Varying a nanobody against a universal stress protein

The target is a universal stress protein from Halalkalicoccus jeotgali, possibly a single domain of it: MIVAAAIDGGRSSGHLVSEAAELADALGRELHVIHVMEQADMKQGTGDVEGPDARSIKQQAKDIAADTSSATSADFTPIGLIGQPVREVIEYTKVTI

The starting binder is a nanobody: QVKLEESGGGSVQAGGSLRLSCAASGHTYSNYAMGWFRQVPGKEREGVARISVSGGSTWYADSVRDRFTISQDNAKNTVYLQMNSLKLEDTAIYYCTLELGLGSDSYSFVFVWGQGTQVTVSS

A model of the two together, with the target as the first chain:
């Protein structure tokens, strides 16, 4: 089982990732950092939302997770998902080893 | 050090009671939630109960409503699941869950499962 850190890419995400890294280390688990692209954010986002491809949108979300966590010294796996953040993260953690 | 520790599982006859505990110590967030999921082998994990520790809001699955009570110890970052009137169908592995970082940020949070504790209800 993993520790999942869902982040929105905002200013406090680095602190949340640091807390998640400490928990992952204490539990002897991998850290996965996840950004979920919401459908509403896709309509209202400042990024490129024209002609979306689900794989491209997941890659953009993965890049946000990776970039937001790049200052973290702990190992992590960046993950991009599409959907409702809480639901998608919980479902992701159910099937991840 | 942050810790997530479950206890209180075991065997009980139908109609009996058990109390599960889950301690989530060492984190710095004041606004967090804890809960319980359960899993019957071969089935998906299902939500059982959740409590928002900062706001005191509770949620229960329909199948356990009026039989299970989730509560918190304000000083110890510990939640309890009081399980009364237990039925054979309540037999499962019960997982504690921790959600950190709930607050003014849009959806930033940490989610982690406990190791699980077995509850066995026999007739």
């Amino acid at each position: 089982m993993i520790v999942a850190a869902a982040i929105d890419g905002g200013r406090s995400s680095g602190h949340l990732v640091s807390e998640a890294a400490e928990l992952a280390d204490a539990l002897g688990r991998e850290l996965h950092v996840i950004h979920v692209m919401e459908q509403a954010d896709m309509k209202q986002g400042t990024g490129d939302v024209e002609g979306p491809d689900a794989r491209s949108i997941k890659q953009q979300a993965k890049d946000i997770a990776a970039d937001t966590s790049s200052a973290t010294s702990a190992d992590f796996t960046p993950i991009g998902l599409i959907g409702q953040p809480v639901r998608e993260v919980i479902e992701y953690t159910k099937v991840t080893i | 050090q942050v810790k997530l520790e479950e206890s209180g599982g075991g065997s009980v006859q139908a109609g009996g009671s058990l109390r599960l505990s889950c301690a989530a110590s060492g984190h710095t967030y004041s606004n967090y939630a804890m809960g319980w999921f359960r899993q019957v082998p071969g089935k998906e994990r299902e939500g059982v109960a959740r409590i928002s520790v900062s706001g005191g809001s509770t949620w229960y699955a329909d199948s356990v409503r009026d039989r299970f009570t989730i509560s918190q110890d304000n000083a110890k970052n510990t939640v309890y699941l009081q399980m009364n009137s237990l039925k054979l169908e309540d037999t499962a592995i019960y997982y504690c869950t921790l959600e950190l970082g709930l607050g003014s940020d849009s959806y930033s949070f940490v989610f982690v499962w406990g190791q699980g504790t077995q509850v066995t209800v026999s007739s």

The site centers on the target's strand from V3 to I7, with helices on both sides: one carries L16, E19, A20 and L23, the other P85, V86, V89 and I90. The nanobody's CDR3 loop lies along that strand, pairing backbone to backbone, while framework residues such as W113 meet target M1, T93 and K94. Numbering runs sequentially along each chain, without an antibody scheme.

Every structure and effect here is a prediction, and none comes from measurement. Each variant is compared with the parent sequence, meaning the best design up to that point.

With F109I and F111Y, the predicted complex seems far more loosely bound. In the parent, these CDR3 residues make backbone hydrogen bonds to target A6 and A4. The F109 ring rests on target A6, V86 and V89, and the F111 ring on I90 and T93. The variant has no reliable pose. Isoleucine may underfill the first spot, or tyrosine's hydroxyl may suit the second poorly.

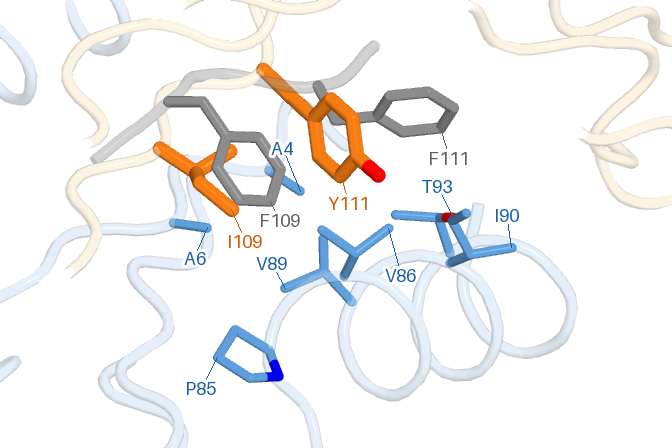
F109I and F111Y near target A4, A6, V86 and I90, with old side chains gray, new ones orange and target residues blue. In every panel, a dashed line is a polar contact in that particular model; the text goes by what most predictions agree on, which may be fewer bonds.

Between the parent and the Y29G, Y107F variant, the better predicted binder is the parent. Glycine gives up the contact of CDR1's Y29 with target E19. In CDR3, Y107 lies against target I7, D8 and P85 and hydrogen bonds to H35 and the backbone of I7 and V36, whereas phenylalanine only grazes A6 and D8. The missing hydroxyl is a plausible cause, though the glycine may contribute.

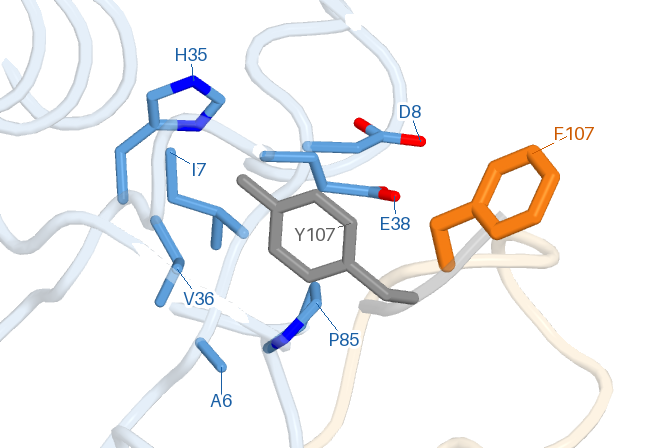
Y107F with target I7, D8, H35, V36 and P85.

The prediction for Y29F with F109R is a large setback. No dependable pose emerges to replace the contacts of Y29 with target E19 and of F109 with A6, V86 and V89. Arginine is the likelier culprit, since it brings a charge to a hydrophobic patch.

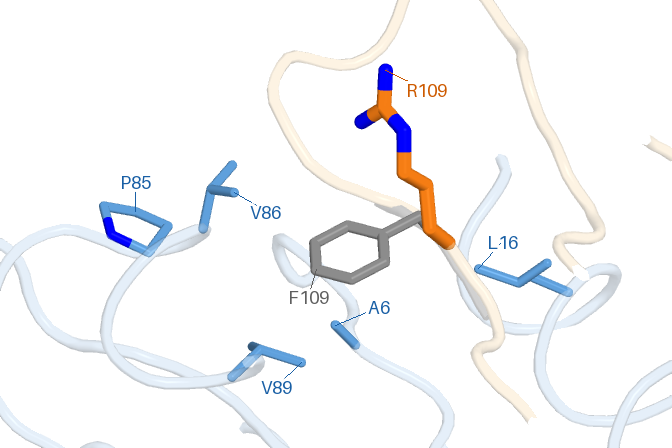
F109R with target A6, V86 and V89.

Where S108G and F109L are made, predicted affinity falls sharply. The parent's S108 hydrogen bonds to target D8 and its backbone, and the variant's placement is uncertain. Glycine removes a hydroxyl and makes the loop more flexible, while leucine offers less surface than the ring. Either could unsettle CDR3.

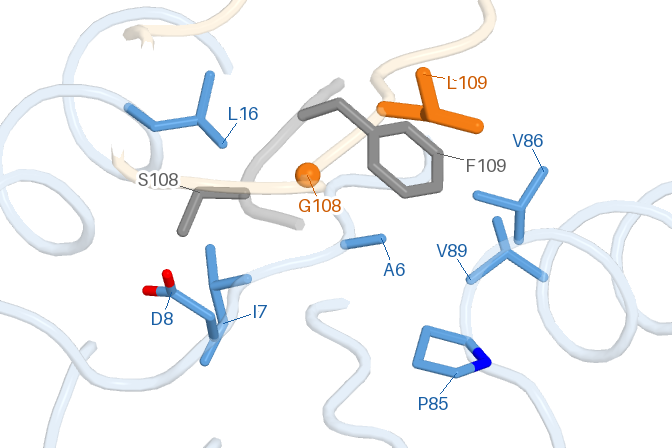
S108G and F109L with target A6, D8, V86 and V89.

With Y29E, the modelled complex seems about as tightly bound. A ring resting on target E19 becomes a negative charge beside a negative charge. That would normally be unfavorable, so this CDR1 contact probably matters little. The parent keeps its tyrosine.

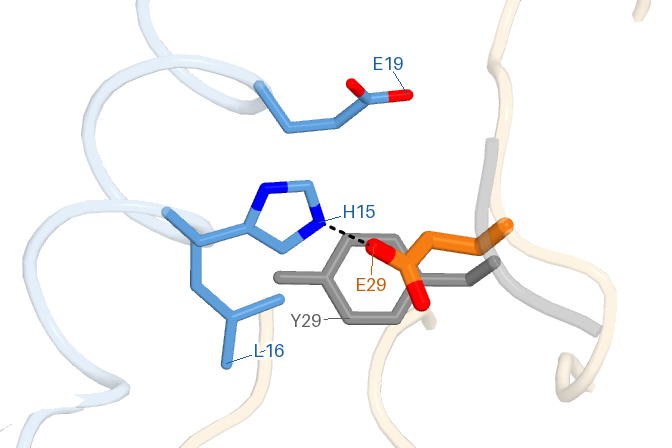
Y29E with target H15, L16 and E19.

Of the parent and the V110Q variant, the parent is predicted to bind far better. Binder V110 sits against target L16 and A20, and with glutamine the model finds no convincing pose. This lone substitution suggests that a longer, polar side chain is poorly suited to that greasy helix face.

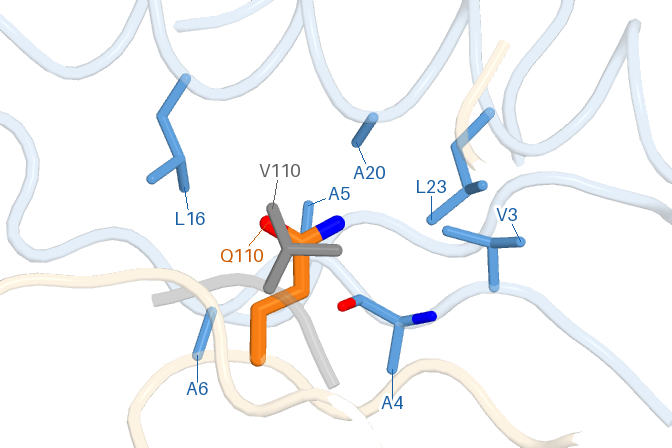
V110Q laid onto the earlier design's pose, with target L16, A20 and L23.

S108T with F111R amounts to a large predicted setback. The parent's bonds to target D8 and ring contacts with I90 and T93 give way to an unresolved pose. Threonine keeps a hydroxyl, so suspicion falls mainly on placing arginine against I90, although the two are not tested separately.

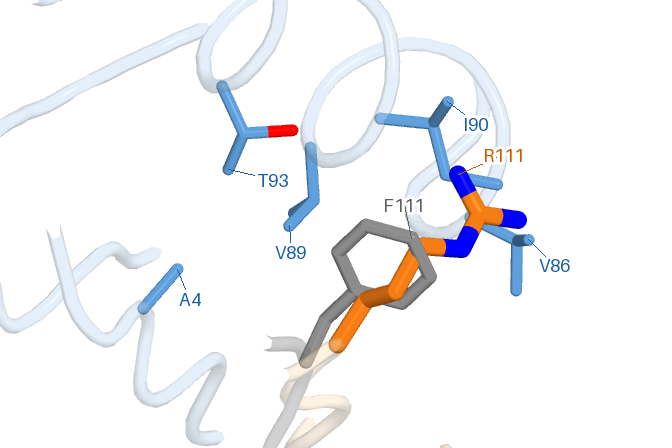
F111R laid onto the earlier design's pose, with target A4, I90 and T93.

When V53T and S108N are made, predicted affinity climbs. Position 53, in CDR2, has no lasting target contact before or after. N108 keeps serine's hydrogen bonds to target D8 and adds one to S13, as its longer amide can both donate and accept. That is the visible explanation, though no variant isolates it. Both substitutions enter the parent sequence.

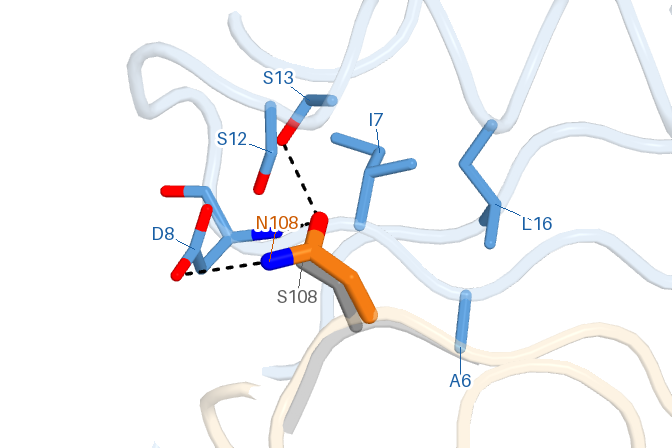
S108N with target D8, S12 and S13.

With V110I, the predicted complex seems more tightly bound. Isoleucine retains valine's contacts with target L16 and A20 and also reaches E19. It adds one carbon while staying hydrophobic and branched next to the backbone, a shape that favors strands, so it probably fills the space more fully. I110 is carried forward.

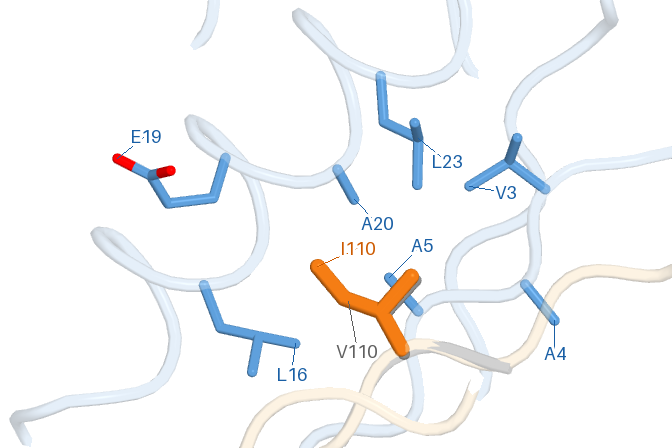
V110I with target L16, E19 and A20.

Between the parent and the T28S variant, neither is the clearly better predicted binder. Neither threonine nor serine at this CDR1 position holds a contact with the target, so losing a methyl group changes little. T28 stays.

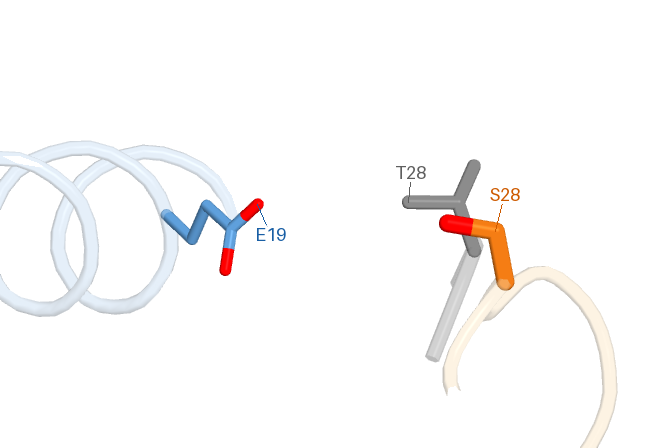
T28S with target E19.

Y29F with V112T is a neutral change in the prediction. F29 rests on target E19 as tyrosine does. In CDR3, T112 keeps valine's contact with target V3 and adds hydrogen bonds to R29 and the I2 backbone. These bring no net gain, perhaps because they only replace bonds to water. The parent is unchanged.

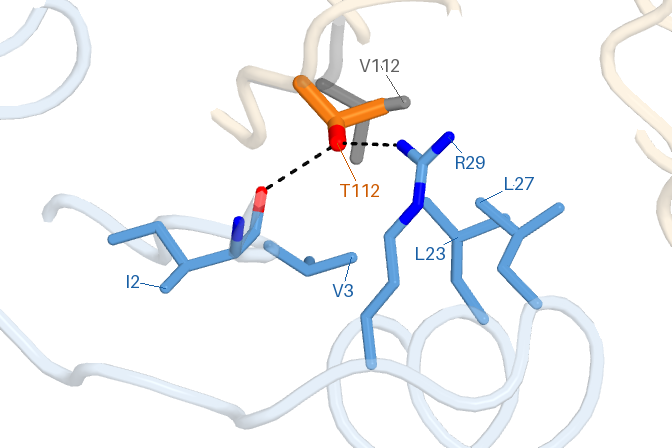
V112T with target I2, V3 and R29.

Where T28R and I110L are made, predicted affinity drops steeply. Binder position 28 still makes no lasting contact. L110 keeps target A20 but trades L16 and E19 for V3, A5 and L23. In the framework, R45 stops leaning on target K94 and Y95 meets M1. Leucine branches farther from the backbone and may shift how the loop sits, though an effect of R28 cannot be excluded.

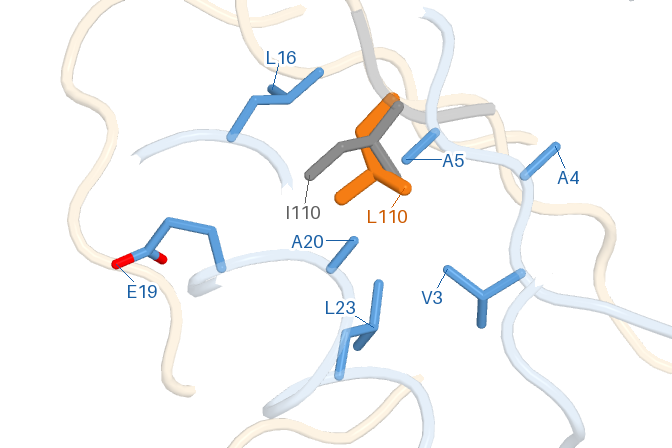
I110L with target V3, A5, L16, A20 and L23.

With E99Q and L102E, the modelled complex seems more tightly bound. Neither CDR3 residue has a persistent contact in the parent. Afterward, Q99 just brushes target V86, E102 remains uninvolved, and binder F111 loses its contact with target T93. The contacts do not explain the gain. Both substitutions join the parent sequence.

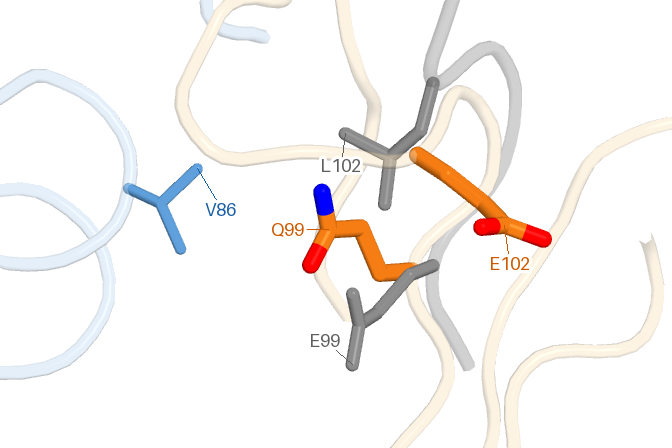
E99Q and L102E with target V86.

Of the parent and the Y107L, V112E variant, the parent is by far the better predicted binder. In the current parent, Y107 pairs its backbone with target D8 and lies against D8, E38 and P85. Leucine keeps all of this except E38. E112 loses valine's contact with target V3 and only skims L23 and L27. A charge among those hydrophobic residues looks costly, and the lost ring may add to it.

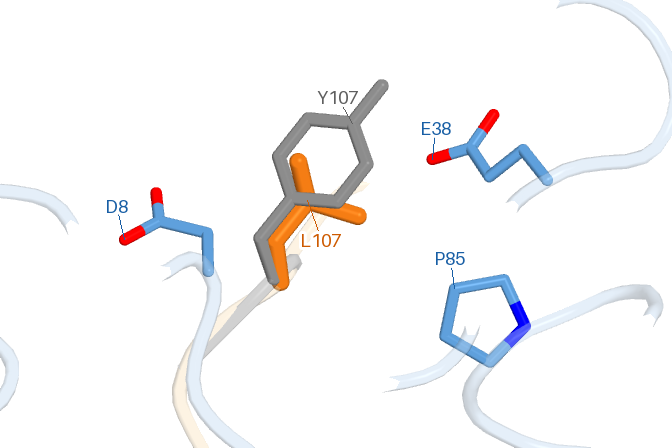
Y107L with target D8, E38 and P85.

The predicted effect of T28S with G103S is neutral. Position 28 again stays clear of the target, and CDR3's position 103 gives up only a glancing touch on target V86. Little seems to be at stake, and neither substitution is kept.

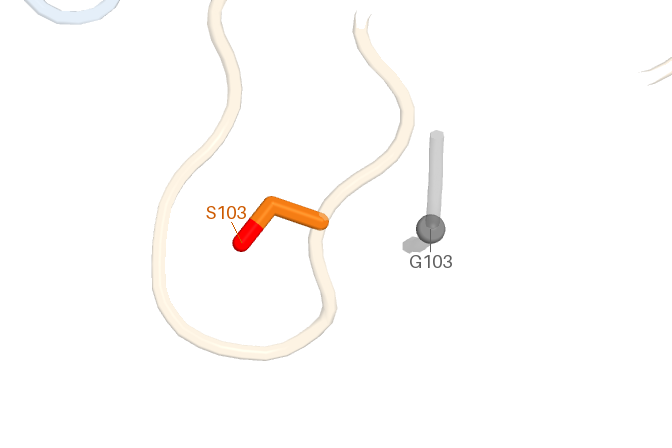
G103S, with the old binder laid onto the new pose and no target residue close enough to draw.

When Y107F and F111T are made, predicted affinity falls a long way. F107 still lies against target D8, E38 and P85 but loses the backbone bond to D8. T111 keeps its backbone bond to A4 but no longer reaches I90. Elsewhere, binder Y29 leaves target E19 and R45 loses its bond to K94, while new contacts join binder R45, Y95 and N108 to target I97, M1 and S12, respectively. These apparently cannot make up for the losses, which may stem from either substitution.

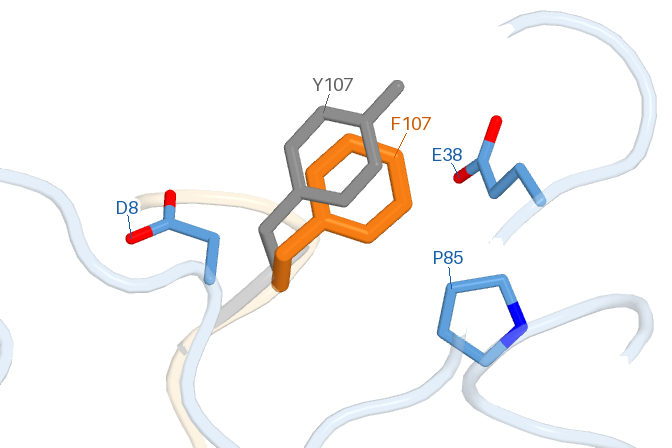
Y107F with target D8, E38 and P85.

The best design overall carries V53T, E99Q, L102E, S108N and V110I. It is predicted to bind far better than the start, with a confidently modelled interface: QVKLEESGGGSVQAGGSLRLSCAASGHTYSNYAMGWFRQVPGKEREGVARISTSGGSTWYADSVRDRFTISQDNAKNTVYLQMNSLKLEDTAIYYCTLQLGEGSDSYNFIFVWGQGTQVTVSS

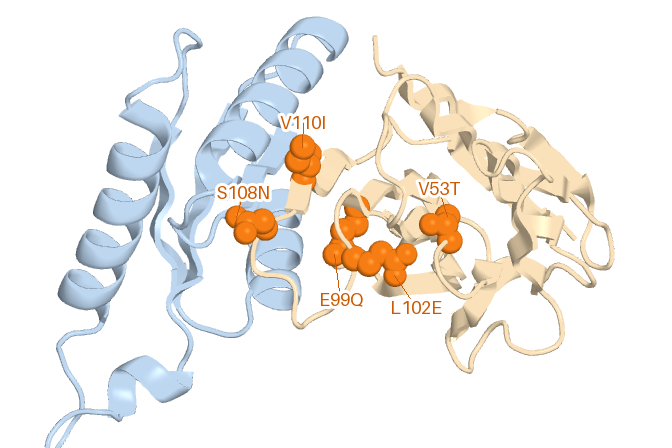
The final complex, with the target pale blue, the binder pale orange and side chains that differ from the start as orange spheres.

The predictions favor a CDR3 that runs along the target's strand, with binder positions 107, 109 and 111 pairing to the backbone of target D8, A6 and A4. They favor tyrosine at 107, phenylalanine at 109 against target V86 and V89, and phenylalanine at 111 against I90. Every variant that alters one of these rings fares worse, although each also carries a second substitution.

Between the rings, the preferred residues are asparagine at 108, bonding to target D8 and S13, and isoleucine at 110, against L16, E19 and A20. Position 112 suits a small branched residue, valine or threonine, beside target V3. Framework residues F37, R45 and W113 support the interface around target I90, T93 and K94 and are never varied. Binder position 29 is fairly tolerant, and the favored Q99 and E102 help for reasons that remain unclear. The predictions argue against charges at 109, 111 and 112, glutamine and probably leucine at 110, and smaller side chains in place of the CDR3 rings.